# Side-chain requirements of a minibinder against a NIPSNAP domain

The target is a NIPSNAP domain-containing protein from Pseudoxanthomonas. Its site combines a β-strand with an adjacent helix. The 73-residue binder pairs its second strand with that strand and rests its second and third helices against the neighboring surface. All structures and binding effects here are predictions, not measurements.

Target sequence: MTITARFTYRIQPGRMDEFVAKLKAAADARFNSAVMPQAFRFYVDALPGQDADIVILDIDYASLADFGARTDFEQNNPEWAALWGPQPDAPEQLLGVDILKSINPFA

Starting binder: SEDLSEEIEEAARLLKDEYKPELEVDDNVKSFRIHLKSEEAYRLFLKILHTLIKKYGDDDEKIIEALKRILND

Modelled complex:
């Protein structure tokens, strides 16, 4: 069983490179914790359209408990909060979060 | 303990009443989905989740049951 946290963002025009730099900074070893995500997937539109500024970040965890442990680390890390916390001129706006349980109906 | 329970009840009330997350649980296929419509809703959800993990540890089934009770009632 896998938990996926899906973050949907709107990116301000011309600031995708800035957002990507934030994602890379978040991968730095200083942000390692006892529980780490299993995988990351970043999606952008393959075809331009009205939703071209919408991006999706999927993050996988082994369980809700692991997701909670990691997010607790994030909330108690001042450097993480400086990177992702509320900022008036951030390149991204969080539109929503989906927490999904992955199942394999074919296993 | 008692203070944490009161804090969680208030967080659940705010989340249900003001942010109205979309919660789907299907016990037959053991599926779970919650859609949180803002950063504020997400932070309230995390507060609830972190407290449930303190209570139930790594027992995801009990955590999901508790979320279902807290957010559907």
């Amino acid at each position: 069983m896998t938990i996926t946290a899906r973050f949907t963002y709107r990116i301000q025009p011309g600031r995708m490179d800035e957002f990507v730099a934030k994602l890379k900074a978040a991968a730095d070893a200083r942000f390692n914790s006892a529980v780490m995500p299993q995988a990351f997937r970043f999606y952008v539109d393959a075809l331009p359209g009205q939703d071209a500024d919408i991006v999706i970040l999927d993050i996988d965890y082994a369980s809700l408990a692991d997701f909670g442990a990691r997010t607790d680390f994030e909330q108690n890390n001042p450097e993480w909060a400086a990177l992702w916390g509320p900022q008036p001129d951030a390149p991204e706006q969080l539109l929503g979060v989906d927490i999904l349980k992955s199942i394999n109906p074919f296993a | 303990s008692e203070d944490l329970s009161e804090e969680i009840e208030e967080a659940a009330r705010l989340l249900k009443d003001e942010y109205k997350p979309e919660l789907e649980v299907d016990d037959n296929v053991k599926s779970f989905r919650i859609h949180l419509k803002s950063e504020e809703a997400y932070r309230l959800f995390l507060k609830i989740l972190h407290t449930l993990i303190k209570k139930y540890g790594d027992d995801d089934e009990k955590i999901i049951e508790a979320l279902k009770r807290i957010l559907n009632d």

Each step mutates the reference, the best design so far, and is compared with it. Residues belong to the binder unless assigned to the target.

## Step 1: L46E and H50Y

In helix 2, L46 contacts target F67 and T71, while H50 hydrogen-bonds to target G68, T71 and D72. Together, L46E and H50Y are predicted to weaken binding. E46 trades target F67 for a hydrogen bond to target Q75, and Y50 merely touches target D72. Losing the histidine's hydrogen bonds probably contributes.

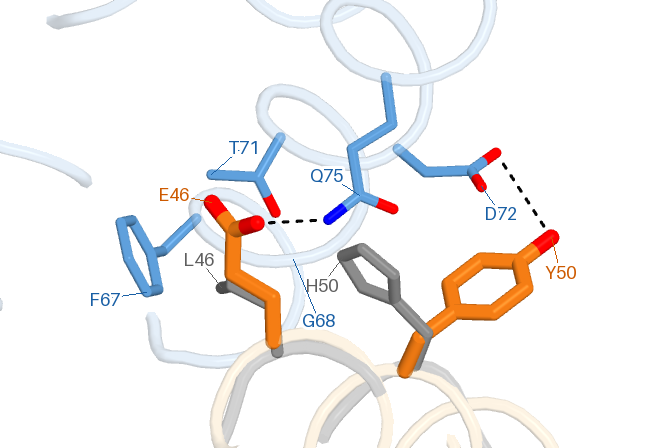
L46E and H50Y (old side chains gray, new orange) with target F67, G68, T71, D72 and Q75 (blue). The close-ups each come from a single predicted structure, whose polar contacts are dashed; the text counts only contacts that most of the models share.

## Step 2: H50N and D60I

H50N alters the same network, while D60I replaces a helix 3 aspartate bonded to the backbone of target L64 and A65. The pair scores below the reference. N50 hydrogen-bonds only to target T71, and I60 touches only target M1, suggesting that both polar anchors suffer.

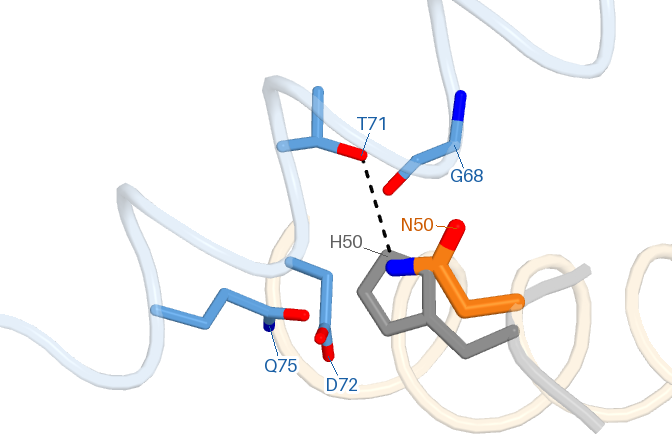
H50N with target G68, T71, D72 and Q75.

## Step 3: F32I and R43A

F32, in strand 2, pairs with the backbone of target K101; R43, in helix 2, lacks a stable contact. F32I with R43A is predicted to be neutral. I32 keeps the pairing and leans against that lysine, so an aromatic ring seems unnecessary.

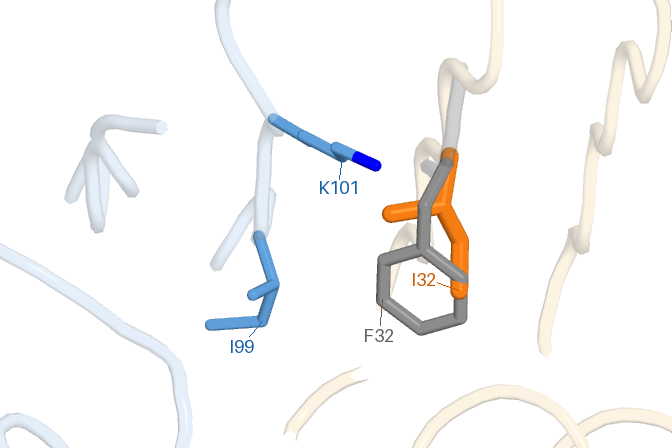
F32I with target I99 and K101.

## Step 4: H35R and H50Q

H35R replaces a strand residue hydrogen-bonded to target D98, and H50Q revisits the anchor on the target helix. Predicted affinity is essentially unchanged. R35 forms a salt bridge with target D98, while Q50 bonds to target G68, T71 and Q75. Glutamine may have the reach that asparagine lacks.

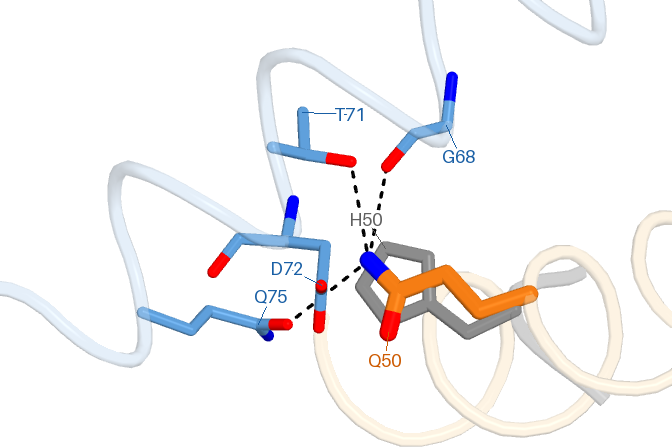
H50Q with target G68, T71, D72 and Q75.

## Step 5: L36I and K37M

L36 meets target V97 through backbone and side chain, and loop residue K37 grazes target L95 and G96. L36I with K37M is predicted to be deleterious. M37 remains peripheral, while I36 keeps only the backbone bond, perhaps because its β-branched shape fits poorly.

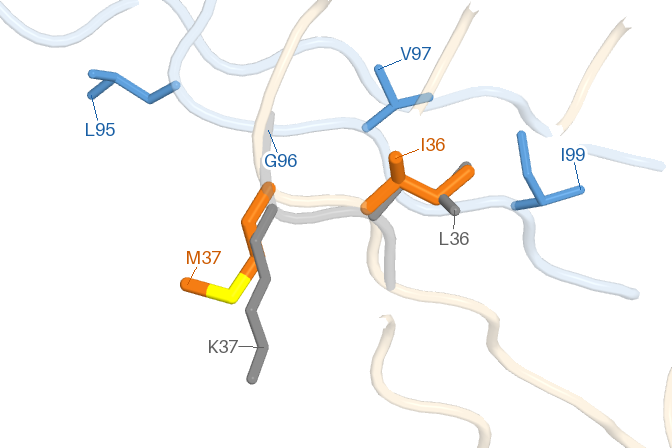
L36I and K37M with target L95, G96, V97 and I99.

## Step 6: Y42F and L46Q

Y42, in helix 2, lies against target F7, F67 and V97, beside the L46 contact with target F67 and T71. Combining Y42F and L46Q lowers predicted affinity. F42 keeps its partners, but Q46 exchanges its packing for a hydrogen bond to target Q75. That exchange may be costly, although the missing hydroxyl could also matter.

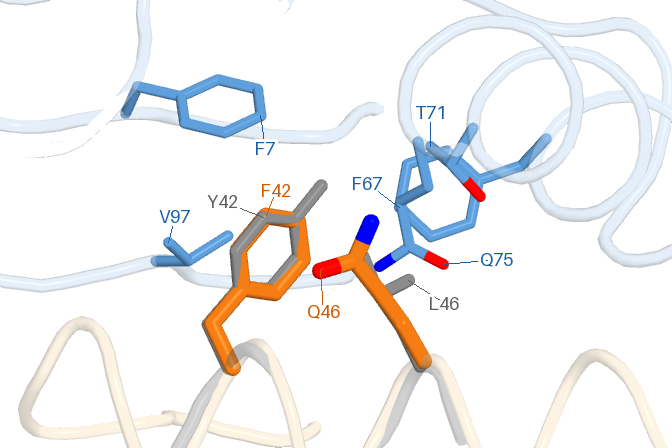
Y42F and L46Q with target F7, F67, T71, Q75 and V97.

## Step 7: H35D and L49A

H35D changes a partner of target D98, and L49A shortens a helix 2 residue touching target F67 and G68. The variant is inferior by the score. D35 puts negative charge beside target D98, and A49 falls out of contact, so repulsion and lost packing are both plausible causes.

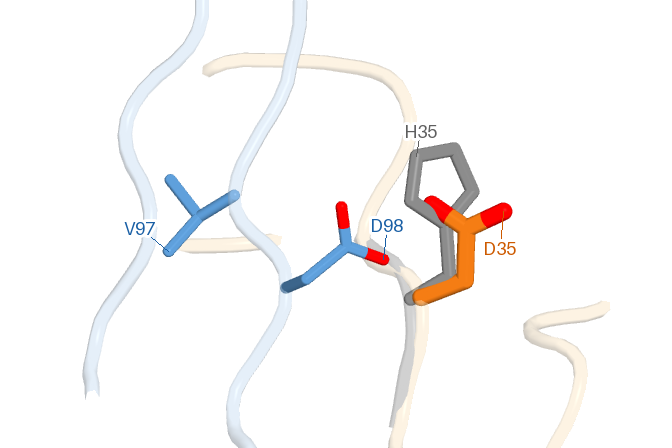
H35D with target V97 and D98.

## Step 8: F32E and H50N

F32E and H50N alter the residues bonded to target K101 and the target helix, respectively. Predicted affinity is far lower. E32 disengages, N50 makes no hydrogen bond to the target, and I34 loses its pairing with target I99. A charge at position 32 may unsettle the strand, compounding the loss at the helix.

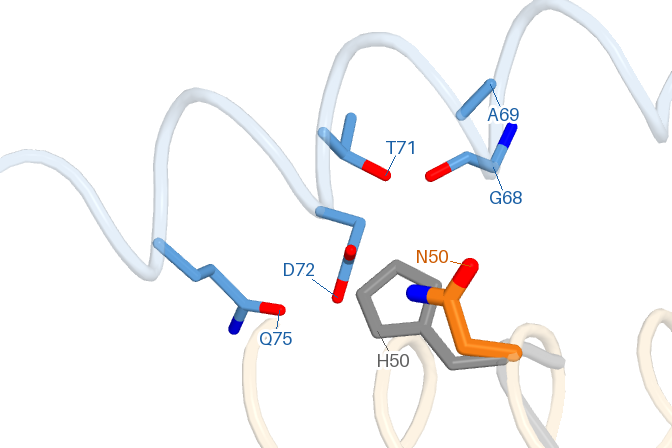
H50N with target G68, A69, T71, D72 and Q75.

## Step 9: I34V and Y42Q

I34V trims the strand residue paired with target I99, while Y42Q removes the ring lying against target F7, F67 and V97. This design scores far below the reference. V34 preserves its contacts, but Q42 only skims the surface, pointing to lost hydrophobic packing at position 42.

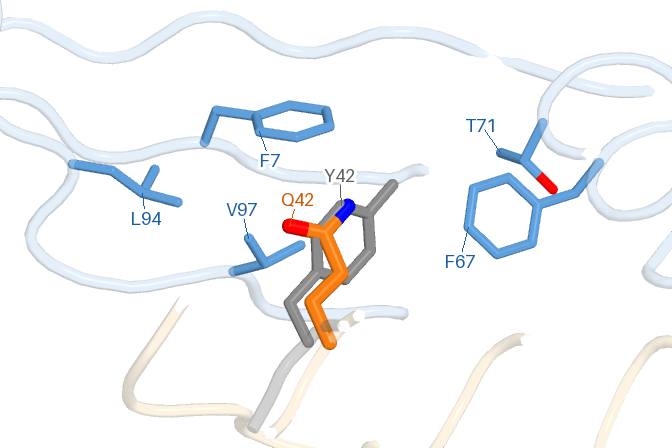
Y42Q with target F7, F67, T71, L94 and V97.

## Step 10: L36F and L46K

L36F enlarges a neighbor of target V97, and L46K replaces the leucine on target F67 and T71. The score hardly moves. F36 keeps the strand contacts, and K46 still touches target T71, possibly because lysine's long hydrocarbon stem partly substitutes for leucine.

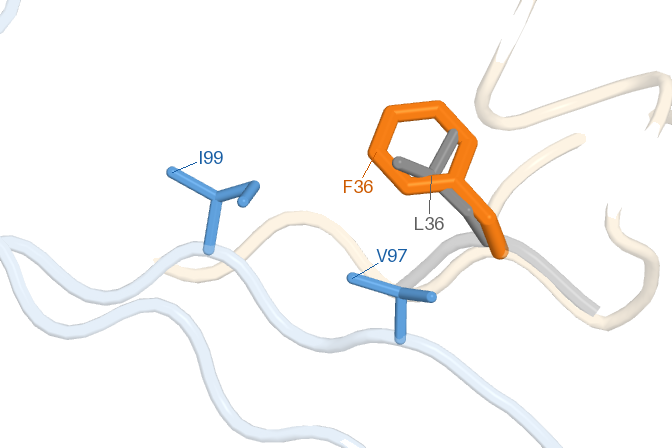
L36F with target V97 and I99.

## Step 11: K30E and E39M

K30, in strand 2, makes a backbone hydrogen bond to target K101, and E39, in helix 2, touches target L94. K30E with E39M is predicted to be neutral. Both contacts persist, and E30 adds a salt bridge to target K101, whose benefit may be offset by the cost of shedding water.

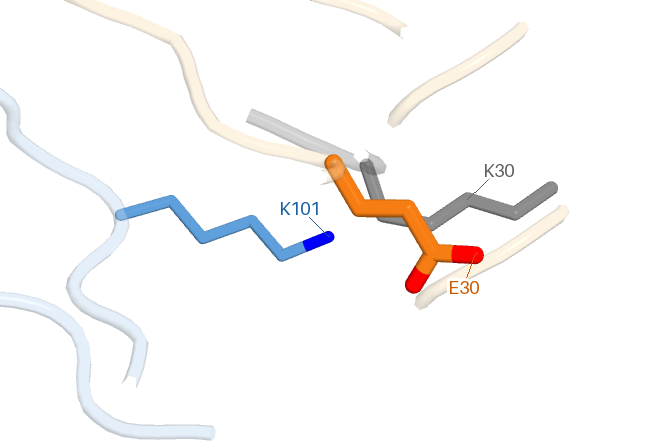
K30E with target K101.

## Step 12: Y42K and G57S

Y42K replaces the ring on target F7, F67 and V97; G57S alters a loop residue brushing target A65. The pair is predicted to weaken binding. K42 retains only target V97, and S57 has no lasting contact. Lysine probably covers this nonpolar patch poorly.

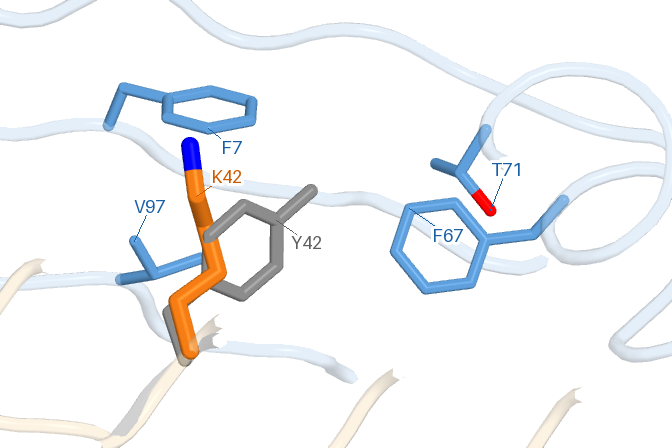
Y42K with target F7, F67, T71 and V97.

## Step 13: L14K and L36F

L14K changes a helix 1 residue outside the interface, and L36F again enlarges the partner of target V97. The design scores about level with the reference. K14 stays uninvolved and F36 maintains the contacts, supporting the view that position 36 tolerates a ring.

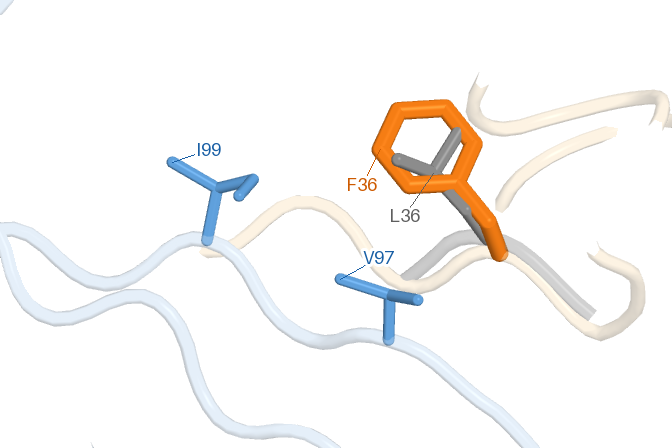
L36F with target V97 and I99.

## Step 14: S31G and F32M

S31 lightly brushes target K101, whose backbone pairs with F32. S31G with F32M is predicted to be beneficial, and this design becomes the reference. G31 remains marginal, M32 adds side-chain contact with target K101, and V29 reaches target I103. Flexible methionine may fit better, but similar contacts arise in neutral steps and cannot fully explain the gain.

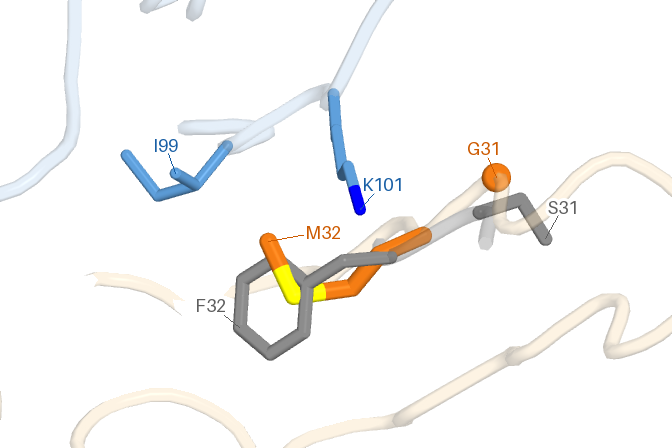
S31G and F32M with target I99 and K101.

## Step 15: I34V and D60E

I34V shortens the partner of target I99, and D60E lengthens the aspartate at the start of the target helix. Predicted affinity is lower. V34 holds its contacts, and E60 bonds to target L64 while gaining a salt bridge to target K101. M32 loses its packing against that lysine, suggesting that the longer acid disturbs the fit.

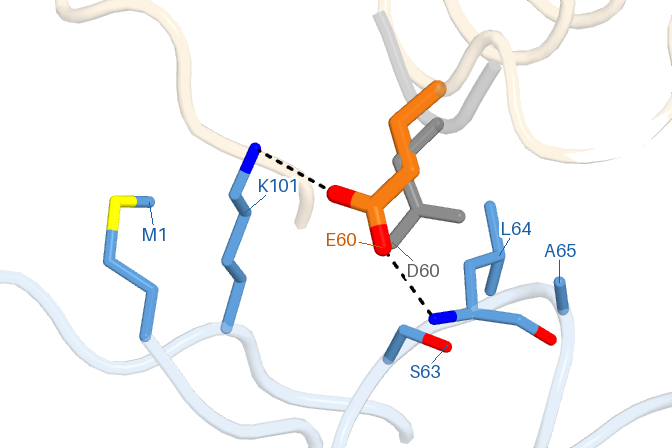
D60E with target M1, S63, L64, A65 and K101.

## Step 16: G31S and L49F

G31S restores serine where glycine grazes target K101, and L49F enlarges a leucine touching target F67. The result is superior by the score and is carried forward as the reference. F49 spans target L64, F67 and G68, S31 touches target I103, and M32 gains target I99. Broader coverage of the helix plausibly helps, although the strand may share the credit.

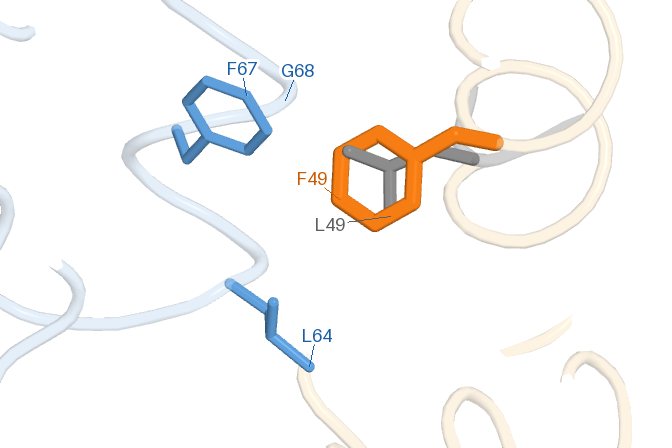
L49F with target L64, F67 and G68.

## Step 17: R33Y and F49L

In strand 2, R33 forms a salt bridge with target D98 and touches target L100; F49 covers target L64, F67 and G68. R33Y with F49L is predicted to be deleterious. Both positions keep their partners, but Y33 replaces the salt bridge with a hydrogen bond. The lost charge or leucine's smaller surface could be responsible.

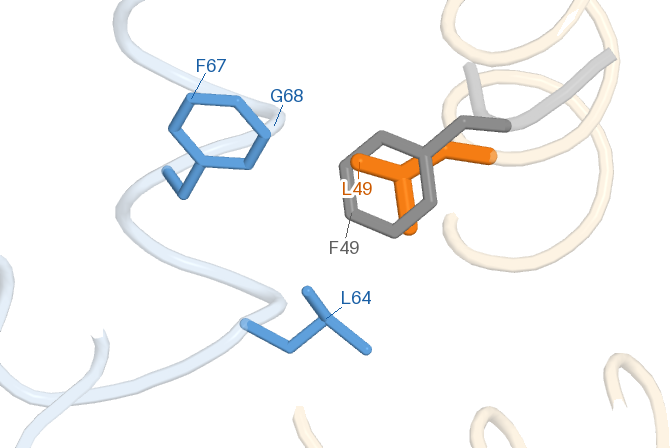
F49L with target L64, F67 and G68.

## Step 18: D17N and H35R

D17N alters a noncontacting helix 1 residue, and H35R replaces the histidine bonded to target D98. Predicted binding is about the same. N17 stays out of contact, while R35 again forms a salt bridge that appears to serve about as well as the hydrogen bond.

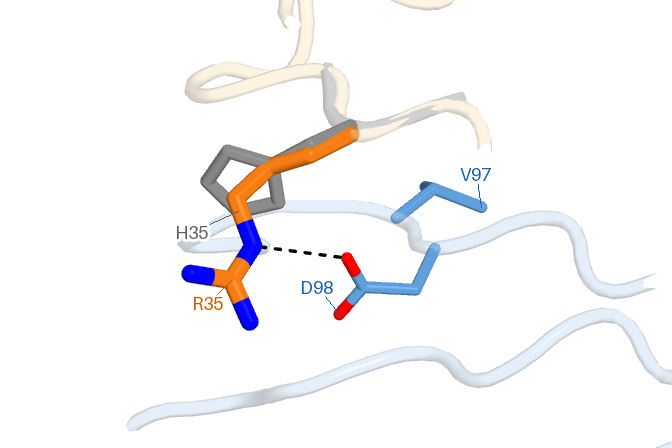
H35R with target V97 and D98.

## Step 19: M32Q and Y42M

M32 rests against target I99 and K101, and Y42 against target F7 and V97. M32Q with Y42M is predicted to weaken binding greatly. Q32 loses both packing and backbone pairing, and M42 reaches only target V97. Two hydrophobic anchors probably erode together.

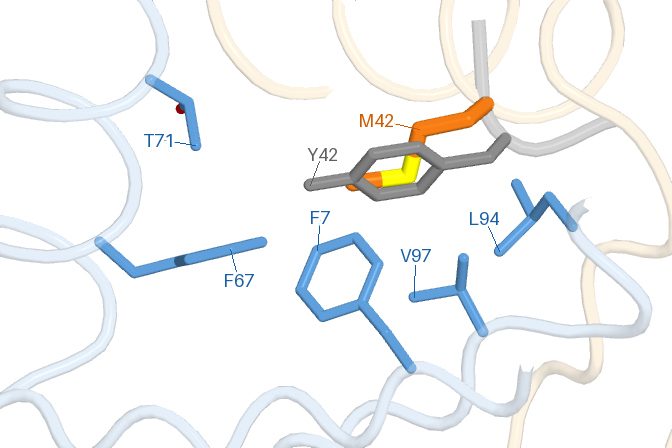
Y42M with target F7, F67, T71, L94 and V97.

## The design carrying F32M and L49F

The best design comes from step 16. With serine restored at position 31, it differs from the start only by F32M and L49F, yet scores far above it, and its interface is predicted with confidence.

Final binder: SEDLSEEIEEAARLLKDEYKPELEVDDNVKSMRIHLKSEEAYRLFLKIFHTLIKKYGDDDEKIIEALKRILND

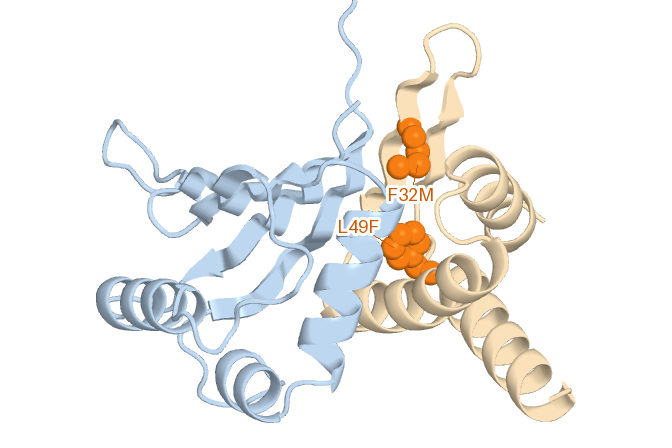
The final complex, with the target pale blue, the binder pale orange and side chains differing from the start as orange spheres.

Because mutations come in pairs, preferences at single positions remain inferences. Along the strand, the predictions favor backbone pairing of positions 32, 34 and 36 with target K101, I99 and V97. These positions suit hydrophobic side chains: methionine at 32, isoleucine at 34, and leucine or phenylalanine at 36. Target D98 is best met by arginine at 33 and histidine or arginine at 35.

On the helices, the predictions favor tyrosine at 42 against target F7 and V97, leucine or possibly lysine at 46, and phenylalanine at 49 across target L64, F67 and G68. Histidine or glutamine at 50 supplies hydrogen bonds, and aspartate is preferred at 60. The predictions disfavor polar residues at 32, an acid at 35, loss of the ring at 42, alanine at 49, and asparagine or tyrosine at 50. Added salt bridges bring no predicted gain, whereas both improvements accompany added nonpolar contact.